Q: The target is the ferredoxin subunit of the naphthalene 1,2-dioxygenase system: MSVETNAKIHWIAACAPNDIDEEDVMRFDHEGASYAVYRIADGYYASDGWCTHEQAHLADGFVVNREIECPLHQGRFDIPSGKAMSAPVCVHLKTYPVRVENGEVLLGLPVQEAS

The starting design is a 94-residue minibinder: GLWLHIIIKRDGTVYVEDSRGNEYEVKLLPRLAQRVIKVFLETDQPDKAAQYFQKYLMRKFGLDLSHVEGKEIEKITITELDDGAAVVDVVFHQ

Here is the predicted structure of the unmutated complex.
């Protein structure tokens, strides 16, 4: 078994917990990228904000139980895992770890090189 | 002809009437309803928004809208009422 050095994770405050209603989603833009932050029954999750199929933002879609549905083509993704659940989508969303600490919802993003 | 008449209230109440005489009343979370109203009032693709919301209503609440599902939209009109509700009138090709 080979082990490679992993990229470090930088924890970024996105919002307060009550900035997202239960069974809803919020847009979060950070350093030229855009994310979707979700609140569902069992907690907070995050993914890339842009749908993998077309240029639509998932924060404009419907959360139904544990899925986010793209507002443009109605493809569904599993919120915790990012897995594409229905046609036409077939490319999984990239997801990011989320922590709730000290009154903040934190997204774990890969460390970017300083330039 | 074939049509749907949908009223979305800010308190979450949604009324749906169709050309076959079916009438439905369902309840969304108020903030979700308000987001749906905003989408309808601001979108430049109201036909896609209506199809998306129609499918959502069928998935979430089991409404029987199969007679218009997949039909091409001939005309769509979005009206904002005084109380902030949105009225969505959809006419389909037969």
């Amino acid at each position: 078994m080979s082990v490679e050095t992993n990229a470090k994770i930088h924890w970024i405050a996105a919002c307060a917990p009550n900035d997202i209603d239960e069974e809803d989603v919020m847009r979060f833009d950070h350093e030229g990228a855009s994310y979707a932050v979700y609140r569902i029954a069992d907690g907070y999750y995050a993914s890339d904000g842009w749908c993998t199929h077309e240029q639509a933002h998932l924060a404009d879609g419907f959360v139904v139980n544990r899925e986010i549905e793209c507002p443009l083509h109605q493809g569904r993704f599993d919120i915790p895992s990012g897995k594409a659940m229905s046609a036409p989508v077939c490319v999984h969303l990239k997801t990011y770890p989320v922590r709730v600490e000290n009154g903040e919802v934190l997204l774990g993003l890969p460390v970017q090189e300083a330039s | 002809g074939l049509w749907l008449h949908i009223i979305i209230k800010r308190d979450g109440t949604v009324y749906v009437e169709d050309s076959r005489g079916n009438e439905y009343e369902v309840k969304l979370l108020p903030r979700l309803a308000q987001r749906v109203i905003k989408v309808f009032l601001e979108t430049d693709q109201p036909d896609k928004a209506a199809q998306y919301f129609q499918k959502y209503l069928m998935r979430k609440f089991g409404l029987d809208l199969s007679h218009v599902e997949g039909k091409e939209i001939e005309k769509i009109t979005i009206t904002e009422l005084d109380d902030g509700a949105a009225v969505v009138d959809v006419v389909f090709h037969q």

Where do they meet?

A: Every structure and binding outcome here is computed, not measured. The binder's first two helices bring L32, V36, Y52, F53 and Y56 against the target's F62. Around this hydrophobic patch, binder arginines pair with target acids: R31 with D21, R35 with D24, and R59 with E67 and E69.

Q: Each round alters the best binder so far, the parent sequence. What does R to Y at position 31 do?

A: Predicted affinity is far lower, so the parent stays. Tyrosine cannot replace this first-helix arginine's salt bridge to the target's D21. That may explain the drop, but the variant has no reliable docked structure to inspect.

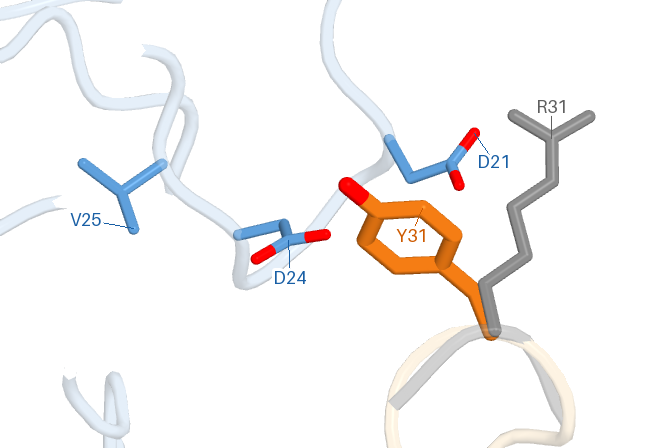
R to Y at position 31, overlaid on the parent's pose, with the old side chain gray, the new one orange and target D21, D24 and V25 blue. The close-ups each come from a single predicted structure, whose polar contacts are dashed; the text follows the consensus of the predictions, so the two can differ.

Q: What about L to R at position 29 with A to F at position 49?

A: The pair gives far higher predicted affinity and becomes the parent sequence. In a binder loop, L29 only grazes the target's E22, whereas R29 forms a salt bridge with it, hydrogen-bonds to its backbone and rests against D21. On the second helix, F49 reaches the target's F62, where alanine has no stable contact. Charge pairing and aromatic packing could both help, and this round cannot separate them.

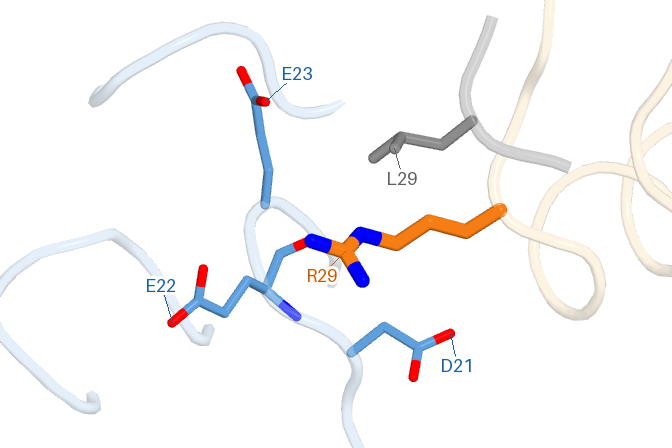
L to R at position 29, beside target D21, E22 and E23.

Q: How does R to K at position 35 fare?

A: Predicted affinity is lower, and R35 stays. From the first helix, either residue forms a salt bridge with the target's D24. Arginine also hydrogen-bonds to the target backbone at A59, D60 and G61, while lysine does so at V25 and A59. Charge alone seems insufficient, and arginine's broad, flat tip probably suits this backbone better.

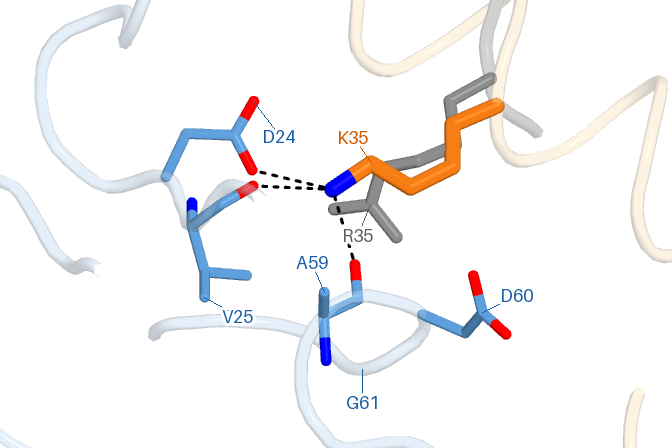
R to K at position 35, with target D24, V25, A59, D60 and G61.

Q: And R to H at position 35?

A: That leaves predicted affinity far lower, and the substitution is dropped. The binder cannot be placed with confidence. Histidine is shorter and mostly neutral, so it presumably cannot span the target's D24 and the nearby backbone as arginine does.

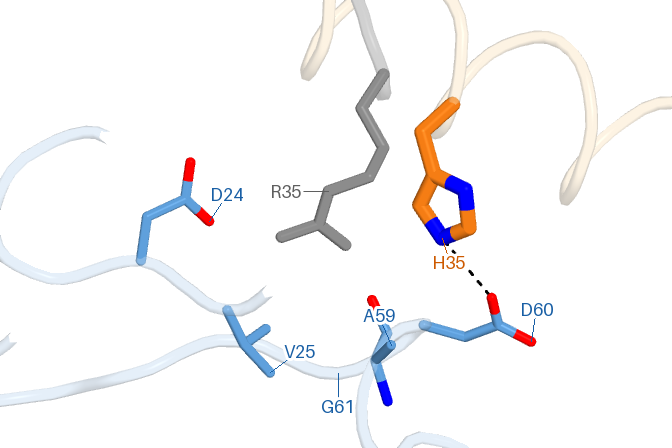
R to H at position 35, near target D24, V25 and A59 to G61.

Q: Suppose R to W at position 35 comes with R to K at position 59?

A: Predicted affinity is far lower, and neither is kept. Tryptophan removes the charge that pairs with the target's D24. Lysine keeps the charge of the second helix's R59, which lies against target V64 and pairs with E67 and E69, but has less reach. The new contacts are too uncertain to describe. The other substitutions at position 35 make tryptophan a suspect, though lysine may contribute.

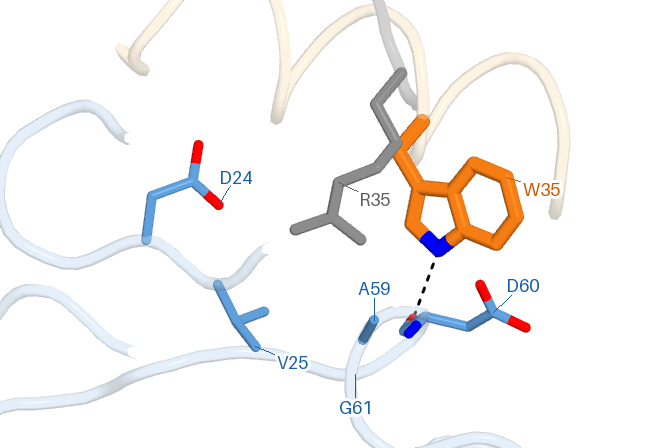
R to W at position 35, with target D24, V25 and A59 to G61.

Q: What comes of K to S at position 55?

A: Lower predicted affinity, so the parent is unchanged. K55, on the second helix, lies along the target's E69 and forms a salt bridge with it, while the short, neutral serine only brushes target Q74. The binder's R59 also loses its contacts with target V64 and E67, though it escapes the like charge of R76. Position 55 appears to need length and positive charge.

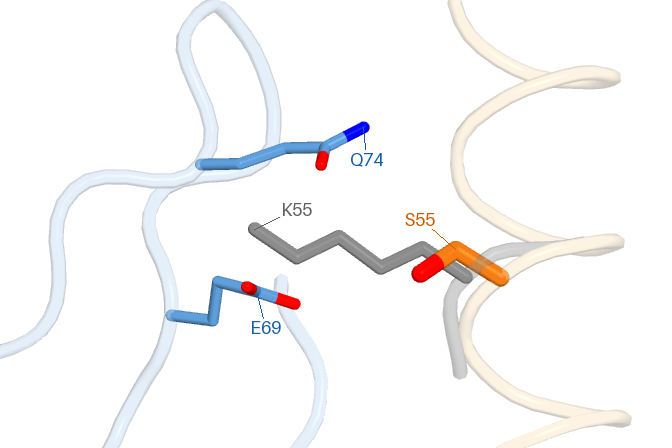
K to S at position 55, beside target E69 and Q74.

Q: And Y to V at position 56?

A: Predicted affinity comes out far lower, so tyrosine remains. Its ring extends from the second helix over the target's F62 and V64, whereas valine reaches only F62. The binder's R29 and R35 also lose hydrogen bonds to the target backbone. New packing elsewhere, against target D60, P71 and Q74, apparently fails to compensate.

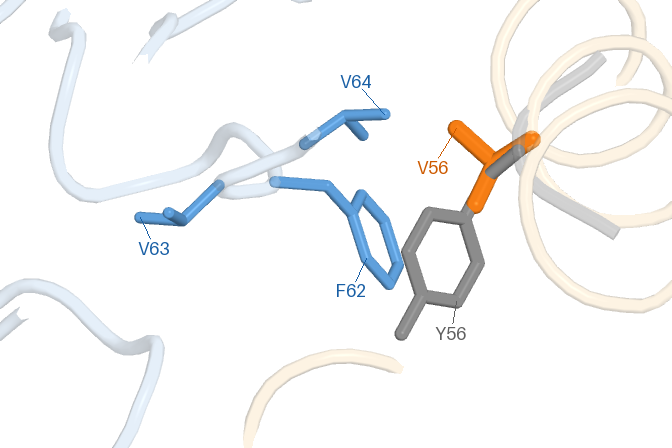
Y to V at position 56, with target F62, V63 and V64.

Q: What happens with R to L at position 31?

A: Predicted affinity is far lower, and leucine is set aside. In this parent, R31 rests against the target's D19 and D21 and hydrogen-bonds to the backbone of N18 and D19. Leucine retains only the contact with D21. Its side chain has neither hydrogen-bond donors nor charge, which likely makes it a poor partner for this acidic stretch.

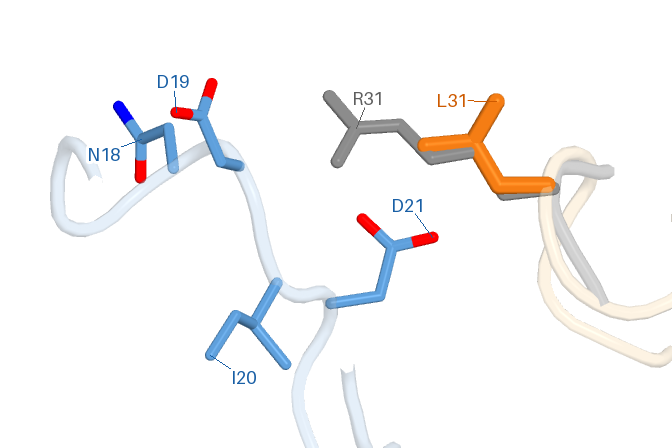
R to L at position 31, near target N18, D19, I20 and D21.

Q: How about R to K at position 31 plus R to V at position 35?

A: Together they make predicted affinity far lower, and the parent stands. No dependable binding arrangement emerges. Both arginines donate hydrogen bonds to the target backbone, which lysine might partly imitate and valine's side chain cannot. The cost of lysine alone at position 31 remains unknown.

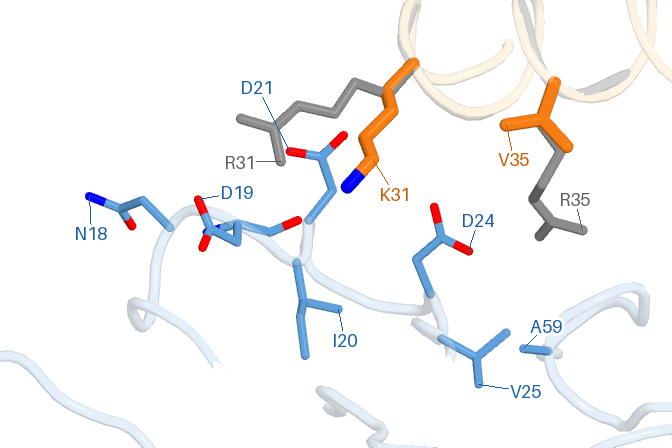
R to K at position 31 and R to V at position 35, overlaid on the parent's pose, with target N18 to D21, D24, V25 and A59.

Q: What of L to K at position 32 with D to K at position 83?

A: This variant has far lower predicted affinity and is discarded. On the first helix, L32 sits against the target's F62. Lysine exchanges that contact for a hydrogen bond to the backbone of target A59, while the binder's R29 and R35 lose backbone hydrogen bonds. Position 83, in a loop, has no stable target contact either way. Lost hydrophobic packing is the likelier cause, although neither substitution is tested alone.

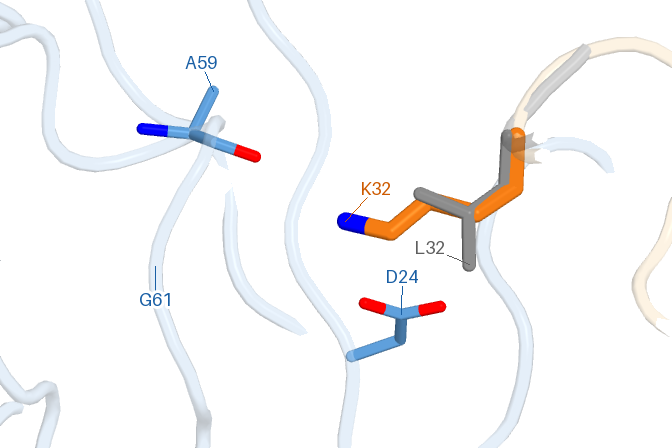
L to K at position 32, with the parent overlaid on the variant's pose, near target D24, A59 and G61.

Q: And R to M at position 31?

A: Predicted affinity is far lower here too, so R31 stays. Methionine touches the target's D21 but loses arginine's hydrogen bonds to the backbone of N18 and D19. A long, flexible side chain seems inadequate without the charged tip.

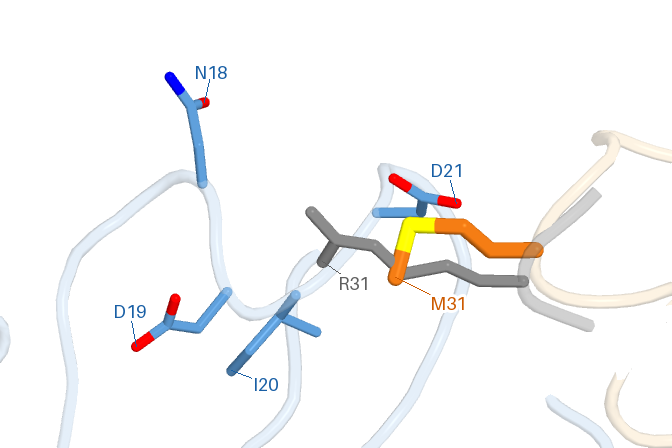
R to M at position 31, beside target N18, D19, I20 and D21.

Q: What does K to R at position 55 do?

A: Predicted affinity is higher, making this the new parent sequence. Arginine preserves the packing and salt bridge with the target's E69 and also lies against Q74. That broader contact plausibly outweighs its closeness to the target's positively charged R76.

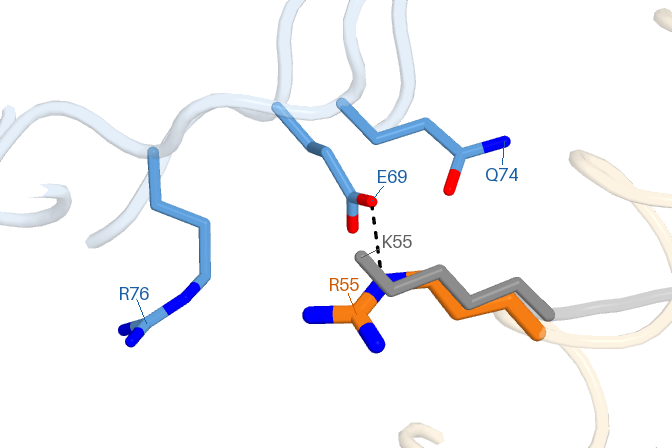
K to R at position 55, with target E69, Q74 and R76.

Q: How does Y to A at position 52 turn out?

A: It gives higher predicted affinity and is carried forward. This second-helix tyrosine touches the target's G61, F62, E69, C70, P71 and Q74, with hydrogen bonds to the backbone of F62 and E69. Alanine keeps just the packing against F62 and P71.

Elsewhere, the binder's R31 gains contact with target D19, its V39 with D60, and its R35 with the V25 backbone, while hydrogen bonds to the target backbone at E22 and D60 disappear. A smaller residue may let the helices settle better, but the contacts do not clearly explain the gain.

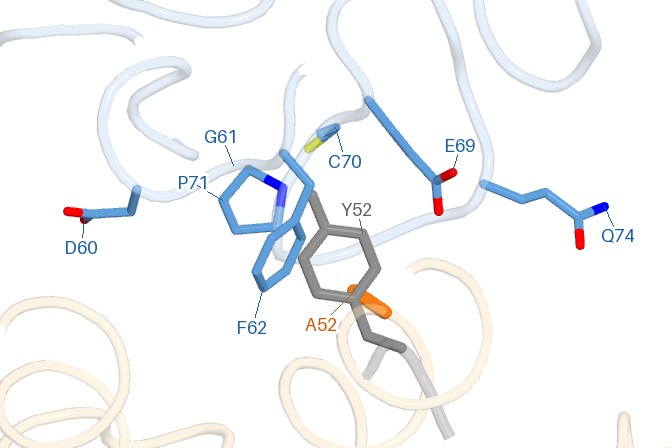
Y to A at position 52, with target D60 to F62, E69 to P71 and Q74.

Q: And F to Y at position 53?

A: Predicted affinity is about the same, so the parent keeps F53. Either ring reaches from the second helix to the target's F62, and the added hydroxyl finds no evident partner.

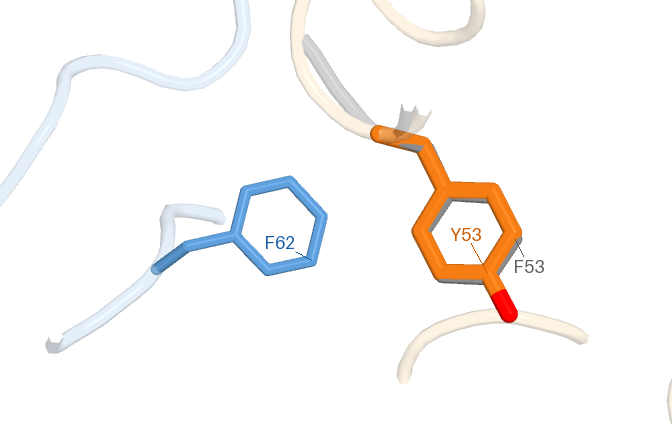
F to Y at position 53, beside target F62.

Q: What about R to N at position 20?

A: There is essentially no change in predicted affinity, and R20 stays. Neither residue at this binder loop position makes lasting contact with the target, which fits the result.

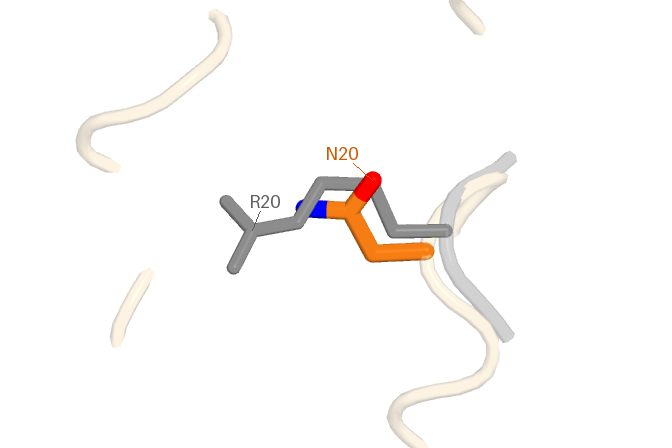
R to N at position 20, with no target residue near enough to draw.

Q: And R to W at position 29?

A: Predicted affinity holds about level, so R29 is retained. In this parent, arginine only rests against the target's D21. Tryptophan does likewise and adds a hydrogen bond to the backbone of target E22, without apparent benefit. Positive charge seems dispensable here, at least in this sequence.

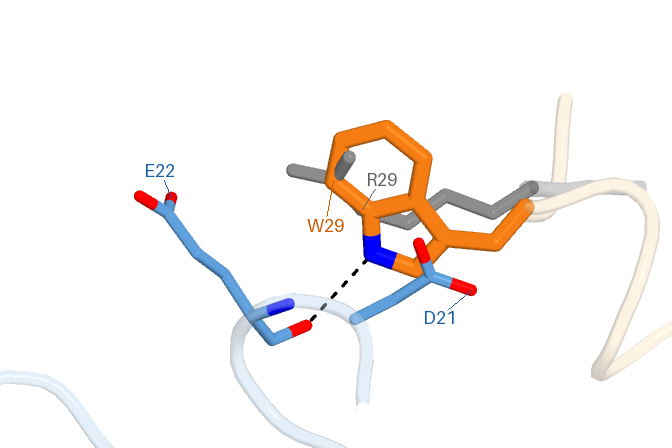
R to W at position 29, near target D21 and E22.

Q: Which design ranks best overall?

A: It carries L to R at position 29, A to F at position 49, Y to A at position 52 and K to R at position 55. Its predicted affinity is far higher than the starting design's, and its interface is modelled with confidence.

Its sequence is: GLWLHIIIKRDGTVYVEDSRGNEYEVKLRPRLAQRVIKVFLETDQPDKFAQAFQRYLMRKFGLDLSHVEGKEIEKITITELDDGAAVVDVVFHQ

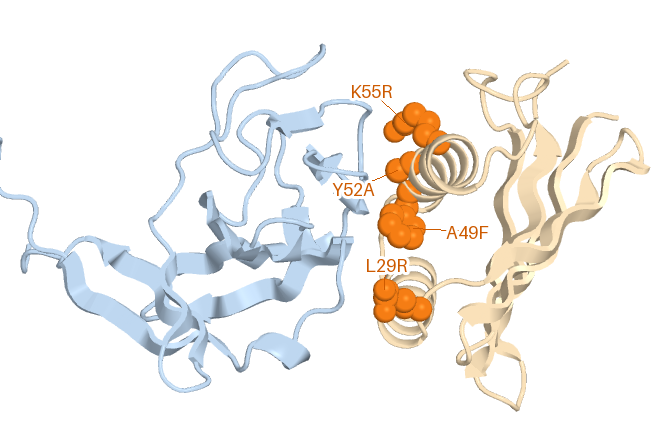
The whole final complex, with the target pale blue, the binder pale orange and side chains that differ from the start as orange spheres.

Q: What does this target want from a binder?

A: The predictions favor a hydrophobic surface over the target's F62, V64 and P71, supplied by binder L32, V36, F49, A52, F53 and Y56. Size preferences are local: tyrosine does better than valine at position 56, alanine does better than tyrosine at 52, and phenylalanine or tyrosine serves at 53.

Around that surface, they favor arginines facing target acids and backbone: binder R31 at N18, D19 and D21, R35 at D24, V25 and A59, and R55 at E69. Binder R59 pairs with target E67 and E69, though it is never varied alone. Position 29 accepts arginine or tryptophan.

They argue against replacing R31 or R35, even with lysine at 35, against small side chains at 55 or 56, and, less certainly, against putting a charge at position 32 beside the target's F62.